User: The target is a prophage protein from Eubacteriales.

Target sequence: MTDTEFNKLMSMQKHIDDAKIELPLAGEIGKPITVFSDTTTDIFIIDSDRRSTISLEKKKLQERHMNTQERLIRLEIDARPHTNPDGTILSRNHIHVFKEGFGLSYAYDLDSFDGNLFKDLTSFEQVFYDFCEYCNIKYDETEIQGVI

Starting minibinder: GEAEEALEREIAGAYKEMFERRFKRRVRAARAEGRSVTAEEALDEARERLRRVSLKIPLEELREIFLRALEEVAQ

Co-folded model of the target and the binder:
């Protein structure tokens, strides 16, 4: 996948079609959420994960492109610090973003990402809304039940 | 080849599941308001959405999905 293809996939308008979505509780893995492009046959999957029984604050969200099986974005909260290929060390709260030739090897700190898009990292529901905004995913027809 | 056909079936499958959910929601909403949903209205909406994304699903399959949705909501 090229950076141009990635940018097109991220910028296209998408929507969640489910009427209700439950985000996982601590210790759980969420059900995959299917996301449809408004104008193409592109389909995306959001994976959500709180499987850690040791760190109740550890949370993951990922968007992948079903048609190519490429991972596009992976957001991690209370994870191990990440080191980018250029040697930059990122905090425990970071987001991996696809980069041509690197896959998801490059990450960025969440607390300042995209003009402070992520408003409240302690609320997984708010993180999910902000994640959808970044991915250009409409969720206004969907009831989303957040968990602590 | 086989990989392309498998992907096309997977995409169509995801759309069929989405249409079934939309049909159920539409039927439930209409019942709450004392209305009914005709197959014609529901199928026309689905066909328009398929046209918009240039995906082909036979009308007969869409009708079968709608009838299943009607039957399930009636329970």
């Amino acid at each position: 996948m090229t950076d141009t293809e990635f940018n097109k996939l991220m910028s296209m308008q998408k929507h969640i079609d489910d009427a209700k979505i439950e985000l996982p509780l601590a210790g759980e893995i969420g059900k995959p959420i299917t996301v449809f492009s408004d104008t193409t046959t592109d389909i995306f999957i959001i994976d959500s994960d709180r499987r850690s029984t040791i760190s109740l604050e550890k949370k993951k969200l990922q968007e992948r492109h079903m048609n190519t099986q490429e991972r596009l974005i992976r957001l991690e909260i209370d994870a191990r610090p990440h080191t980018n290929p250029d040697g930059t060390i990122l905090s425990r709260n970071h987001i991996h973003v696809f980069k041509e030739g690197f896959g998801l090897s490059y990450a960025y700190d969440l607390d300042s990402f995209d003009g402070n898009l992520f408003k409240d990292l302690t609320s997984f529901e708010q993180v999910f809304y902000d994640f959808c905004e970044y991915c250009n995913i409409k969720y206004d027809e969907t009831e989303i039940q957040g968990v602590i | 080849g086989e990989a392309e056909e498998a992907l096309e079936r997977e995409i169509a499958g995801a759309y069929k599941e989405m249409f079934e959910r939309r049909f159920k929601r539409r039927v439930r909403a209409a019942r709450a308001e004392g209305r009914s949903v005709t197959a014609e209205e529901a199928l026309d909406e689905a066909r328009e959405r398929l046209r918009r994304v240039s995906l082909k699903i036979p009308l007969e399959e869409l009708r079968e999905i709608f009838l299943r949705a009607l039957e399930e909501v009636a329970q």

Advisor: Every structure and every effect on binding here is a computed prediction, not a measurement.

User: What does L55R do to the binder?

Advisor: L55, in a binder loop, rests against target T41. With arginine there, the modelled interface deteriorates. The candidate has no reliable predicted placement, but a charged side chain may suit this contact less than leucine does.

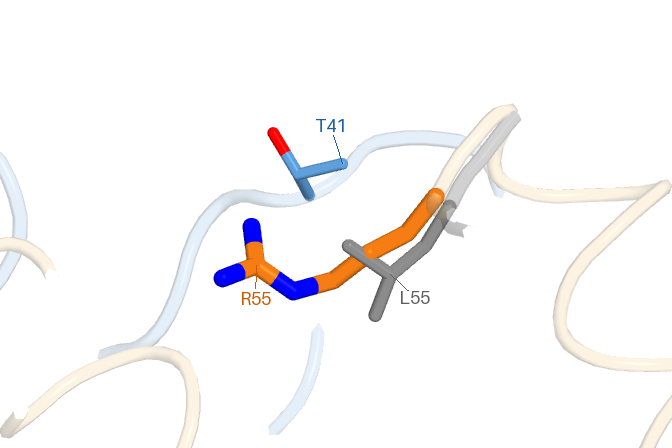
L55R beside target T41, with the old side chain gray, the new one orange and target residues blue. Each close-up shows one of several predicted models, with close polar atoms joined by dashes; the text counts only contacts that most of the models share.

User: And R25K?

Advisor: R25, on the binder's first helix, forms a salt bridge with target D17, hydrogen-bonds to its backbone and touches target A19. The modelled interface is essentially unchanged, so the parent stays. Lysine finds no lasting partner, and binder R22 stops packing against D17, suggesting these contacts are dispensable here.

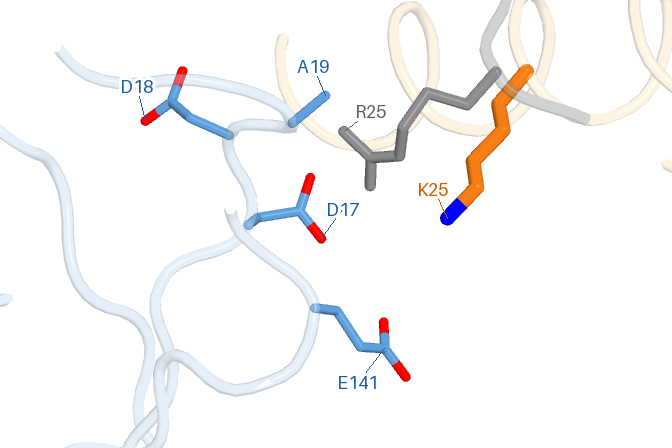
R25K with target D17, D18, A19 and E141.

User: What about Y15R?

Advisor: Y15, on the first helix, lies against target F36 and I43 and hydrogen-bonds to the backbone of target T40. The change makes the modelled interface deteriorate, leaving the binder's position uncertain. Arginine probably covers those two hydrophobic strand residues less well than a ring does.

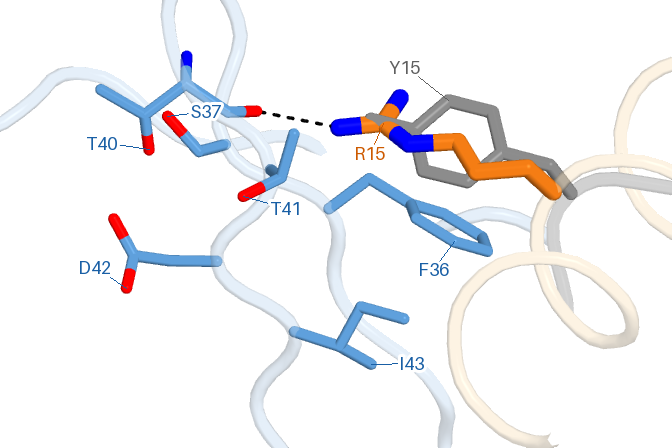
Y15R with target F36, T40 and I43.

User: How does R49E fare?

Advisor: R49, on the second helix, touches and hydrogen-bonds to target H15 and forms a salt bridge with target D17. The modelled interface improves, and this candidate becomes the parent. E49 only grazes H15, while binder I11 gains contact with target T41. The binder may settle differently, though the contacts do not clearly explain the gain.

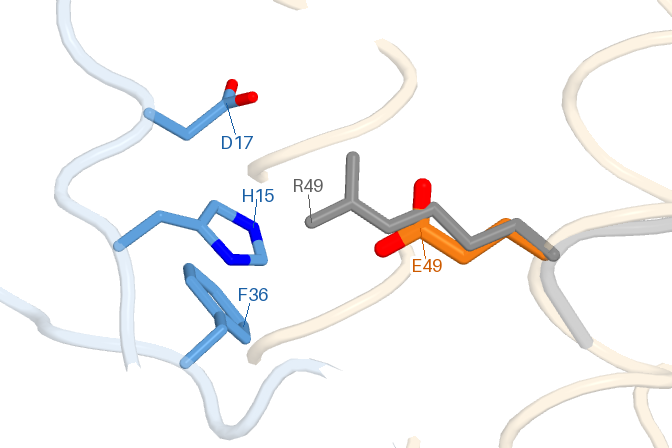
R49E with target H15, D17 and F36.

User: What happens with I11M?

Advisor: I11, on the first helix, now sits against target T41 and I43. The modelled interface deteriorates sharply. No dependable arrangement emerges; perhaps flexible methionine cannot reproduce the fit of branched isoleucine.

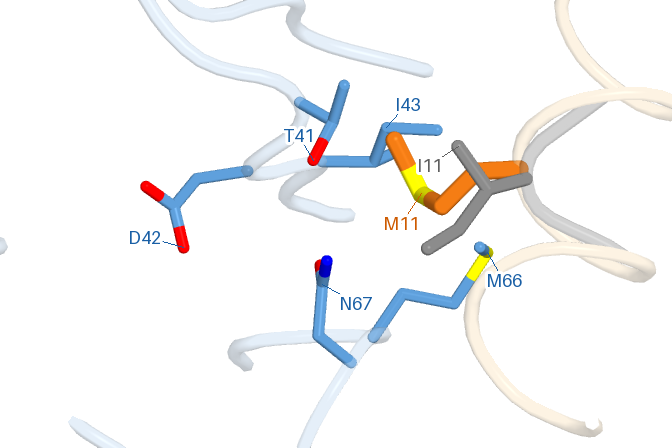
I11M laid onto the parent's pose, near target T41 and I43.

User: And V53T?

Advisor: V53, on the second helix, nestles against the target loop at T39, T40 and T41. Here the modelled interface deteriorates greatly, and the binder cannot be placed with confidence. Threonine has nearly valine's shape, so swapping a methyl for a polar hydroxyl is the likely problem.

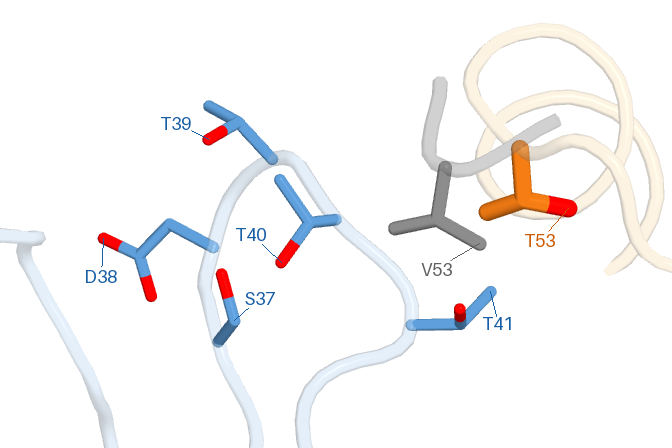
V53T laid onto the parent's pose, beside target T39, T40 and T41.

User: What does L55D do?

Advisor: Binder L55 still leans on target T41. Aspartate causes a large deterioration in the modelled interface, with no trustworthy placement. Since both charges fare poorly here, the position probably needs a nonpolar side chain.

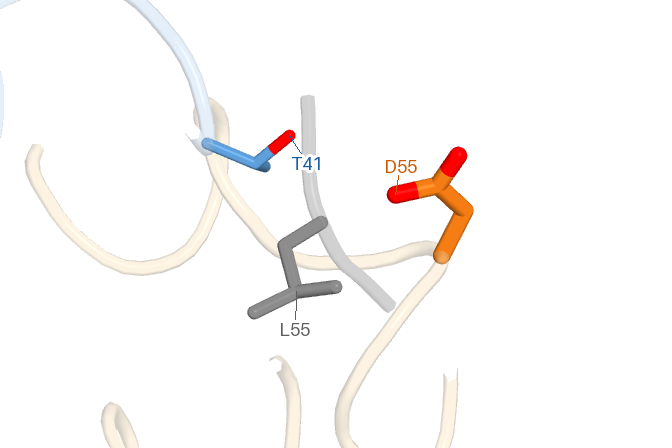
L55D overlaid on the parent's pose, next to target T41.

User: How about M18F?

Advisor: M18, on the first helix, contacts target D17 and F36. The modelled interface deteriorates severely. The complex is too uncertain to read new contacts from, but a rigid ring may not fit where methionine can bend.

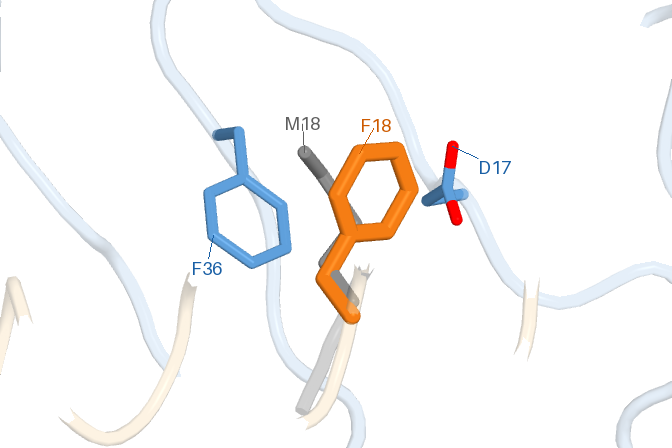
M18F overlaid on the parent's pose, with target D17 and F36.

User: And R22H?

Advisor: R22, on the first helix, lies against target D17 and forms a salt bridge with it. With histidine, the modelled interface deteriorates steeply and no clear binding arrangement is predicted. Shorter and mostly uncharged, histidine probably cannot maintain that pairing.

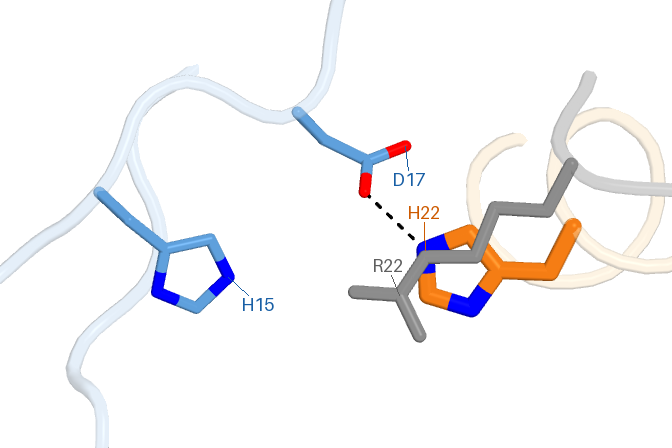
R22H with target H15 and D17.

User: What comes of V53I?

Advisor: Binder V53 meets target T39, T40 and T41. The modelled interface deteriorates. Isoleucine keeps T39 and T40, but neither it nor binder I11 now touches T41. The extra bulk may nudge that part of the loop away.

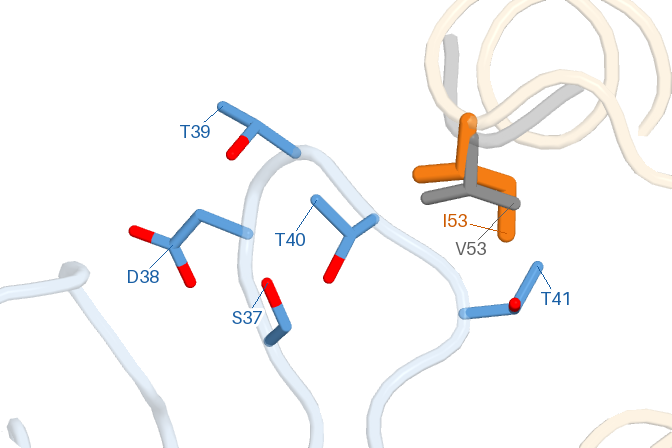
V53I with target T39, T40 and T41.

User: What about E10M?

Advisor: E10, on the first helix, rests on target M66. This change improves the modelled interface and joins R49E in the parent. M10 also contacts M66, plausibly as a better hydrophobic partner than charged glutamate. The gain comes even though binder Y15 loses its hydrogen bond to target T40 and binder R22 its packing against target D17.

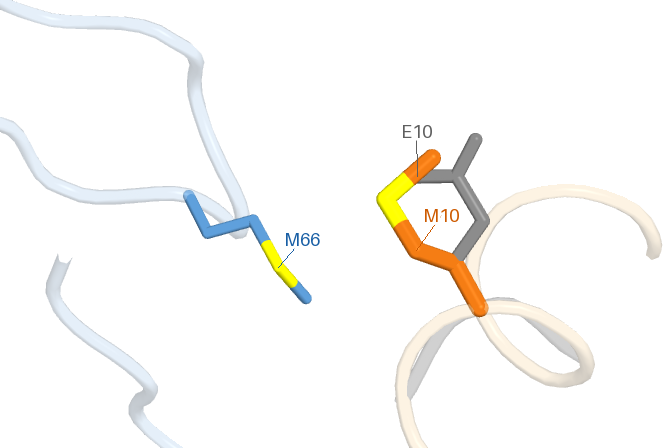
E10M beside target M66.

User: How does Y15F fare?

Advisor: In this parent, binder Y15 touches target F36 and I43. Without the hydroxyl, the modelled interface deteriorates. F15 keeps both contacts and adds target T41, while binder R22 again lies against target D17. These contacts do not explain the decline, especially as the parent already lacks the T40 hydrogen bond.

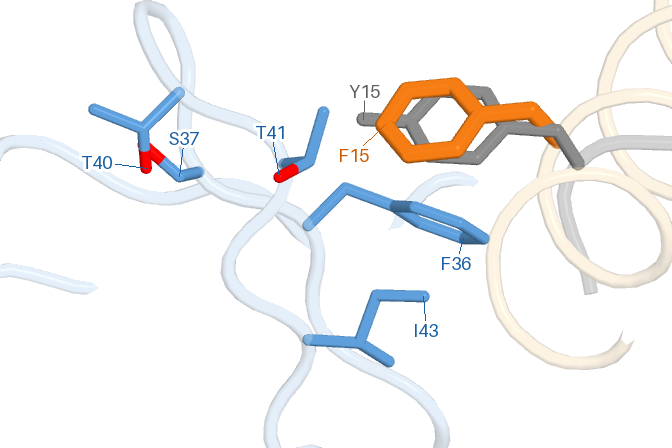
Y15F with target F36, T41 and I43.

User: And Y15R on this parent?

Advisor: The binder's tyrosine covers target F36 and I43, and replacing it makes the modelled interface deteriorate sharply. Arginine keeps F36 and hydrogen-bonds to the backbone of target S37, but loses I43; binder V53 also loses target T41. The new bond apparently cannot make up for the lost packing.

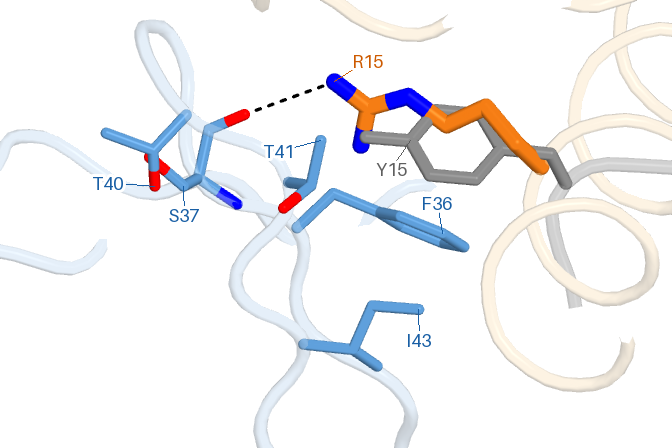
Y15R with target F36, S37, T41 and I43.

User: What does I11L do?

Advisor: Binder I11 spans target T41 and I43. The modelled interface deteriorates greatly. Leucine retains only I43, and since the two side chains are the same size, the position of the branch probably matters.

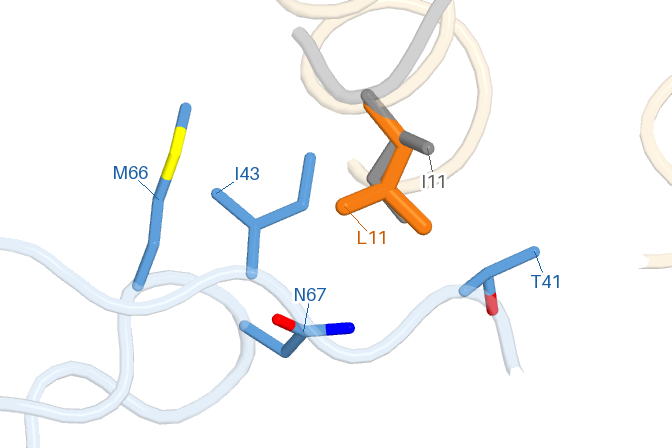
I11L with target T41, I43, M66 and N67.

User: And A14V?

Advisor: A14, on the first helix, only brushes target F36 and I43. The modelled interface improves greatly, making this candidate the parent. Valine sits against both residues and also reaches target M66, likely filling a hydrophobic gap that alanine leaves open.

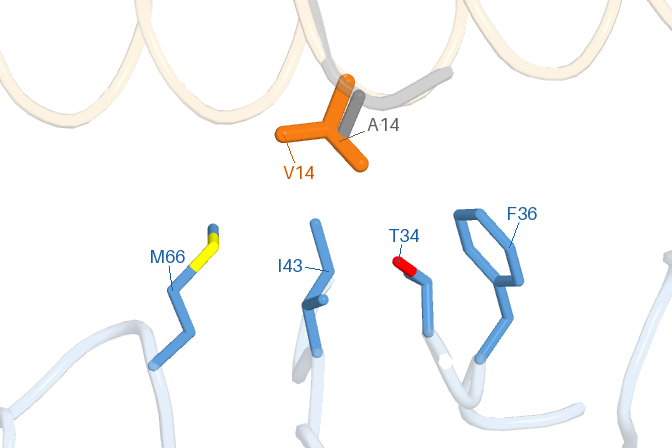
A14V with target F36, I43 and M66.

User: What does I11L do with V14 present?

Advisor: Binder I11 still contacts target T41 and I43. Again the modelled interface deteriorates by a wide margin. Leucine misses T41 as before, which supports a need for isoleucine's shape.

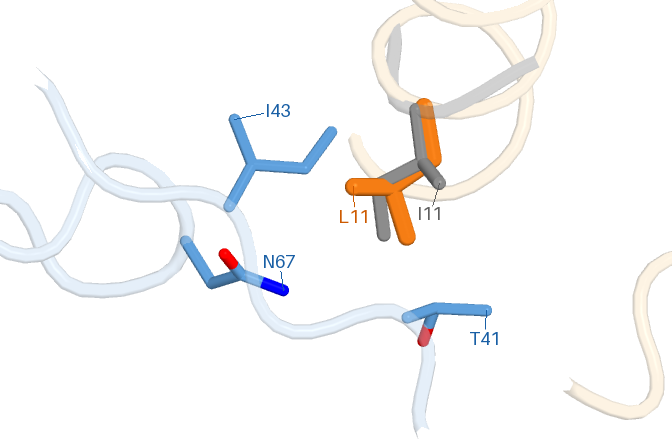
I11L with target T41, I43 and N67.

User: How about R21Y?

Advisor: R21, on the first helix, forms a salt bridge with target D18. Tyrosine brings a severe deterioration of the modelled interface, and the binder's placement becomes unreliable. Losing the charge pair is a plausible cause, though the ring's bulk could contribute.

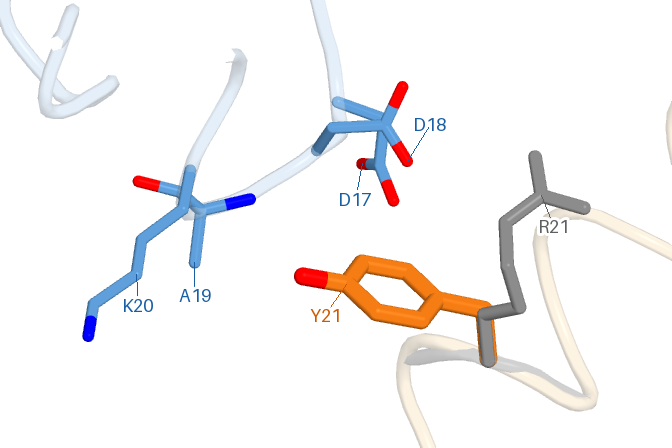
R21Y laid onto the parent's pose, near target D17, D18, A19 and K20.

User: Which design is best overall?

Advisor: It carries E10M+A14V+R49E, and its modelled interface is confidently predicted and greatly improved over the start.

Final sequence: GEAEEALERMIAGVYKEMFERRFKRRVRAARAEGRSVTAEEALDEAREELRRVSLKIPLEELREIFLRALEEVAQ

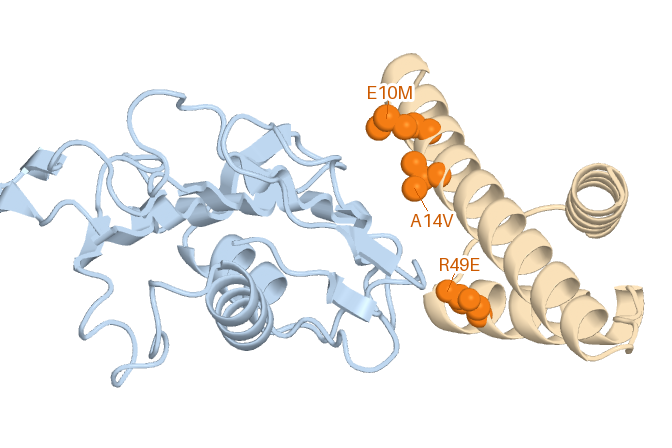
The whole final complex, with the target pale blue, the binder pale orange and the side chains changed by E10M+A14V+R49E as orange spheres.

User: What does this target want from a binder?

Advisor: The predictions favor a closely fitted hydrophobic face on the first helix, covering target F36, I43 and M66. On the binder, that means methionine at 10, isoleucine at 11, valine at 14, tyrosine at 15 and flexible methionine at 18. Binder V53 and L55 add nonpolar contact with the target loop from T39 to T41.

They also favor arginine at binder positions 21 and 22, facing target D18 and D17 respectively. Not every salt bridge is worth keeping, however: lysine does about as well at 25 without one, and glutamate is preferred to arginine at 49.

In the binder, the predictions argue against charge at 15 or 55, rings in place of M18, R21 or R22, and added polarity or bulk at 53. Even changes as conservative as I11L and Y15F are expected to weaken binding.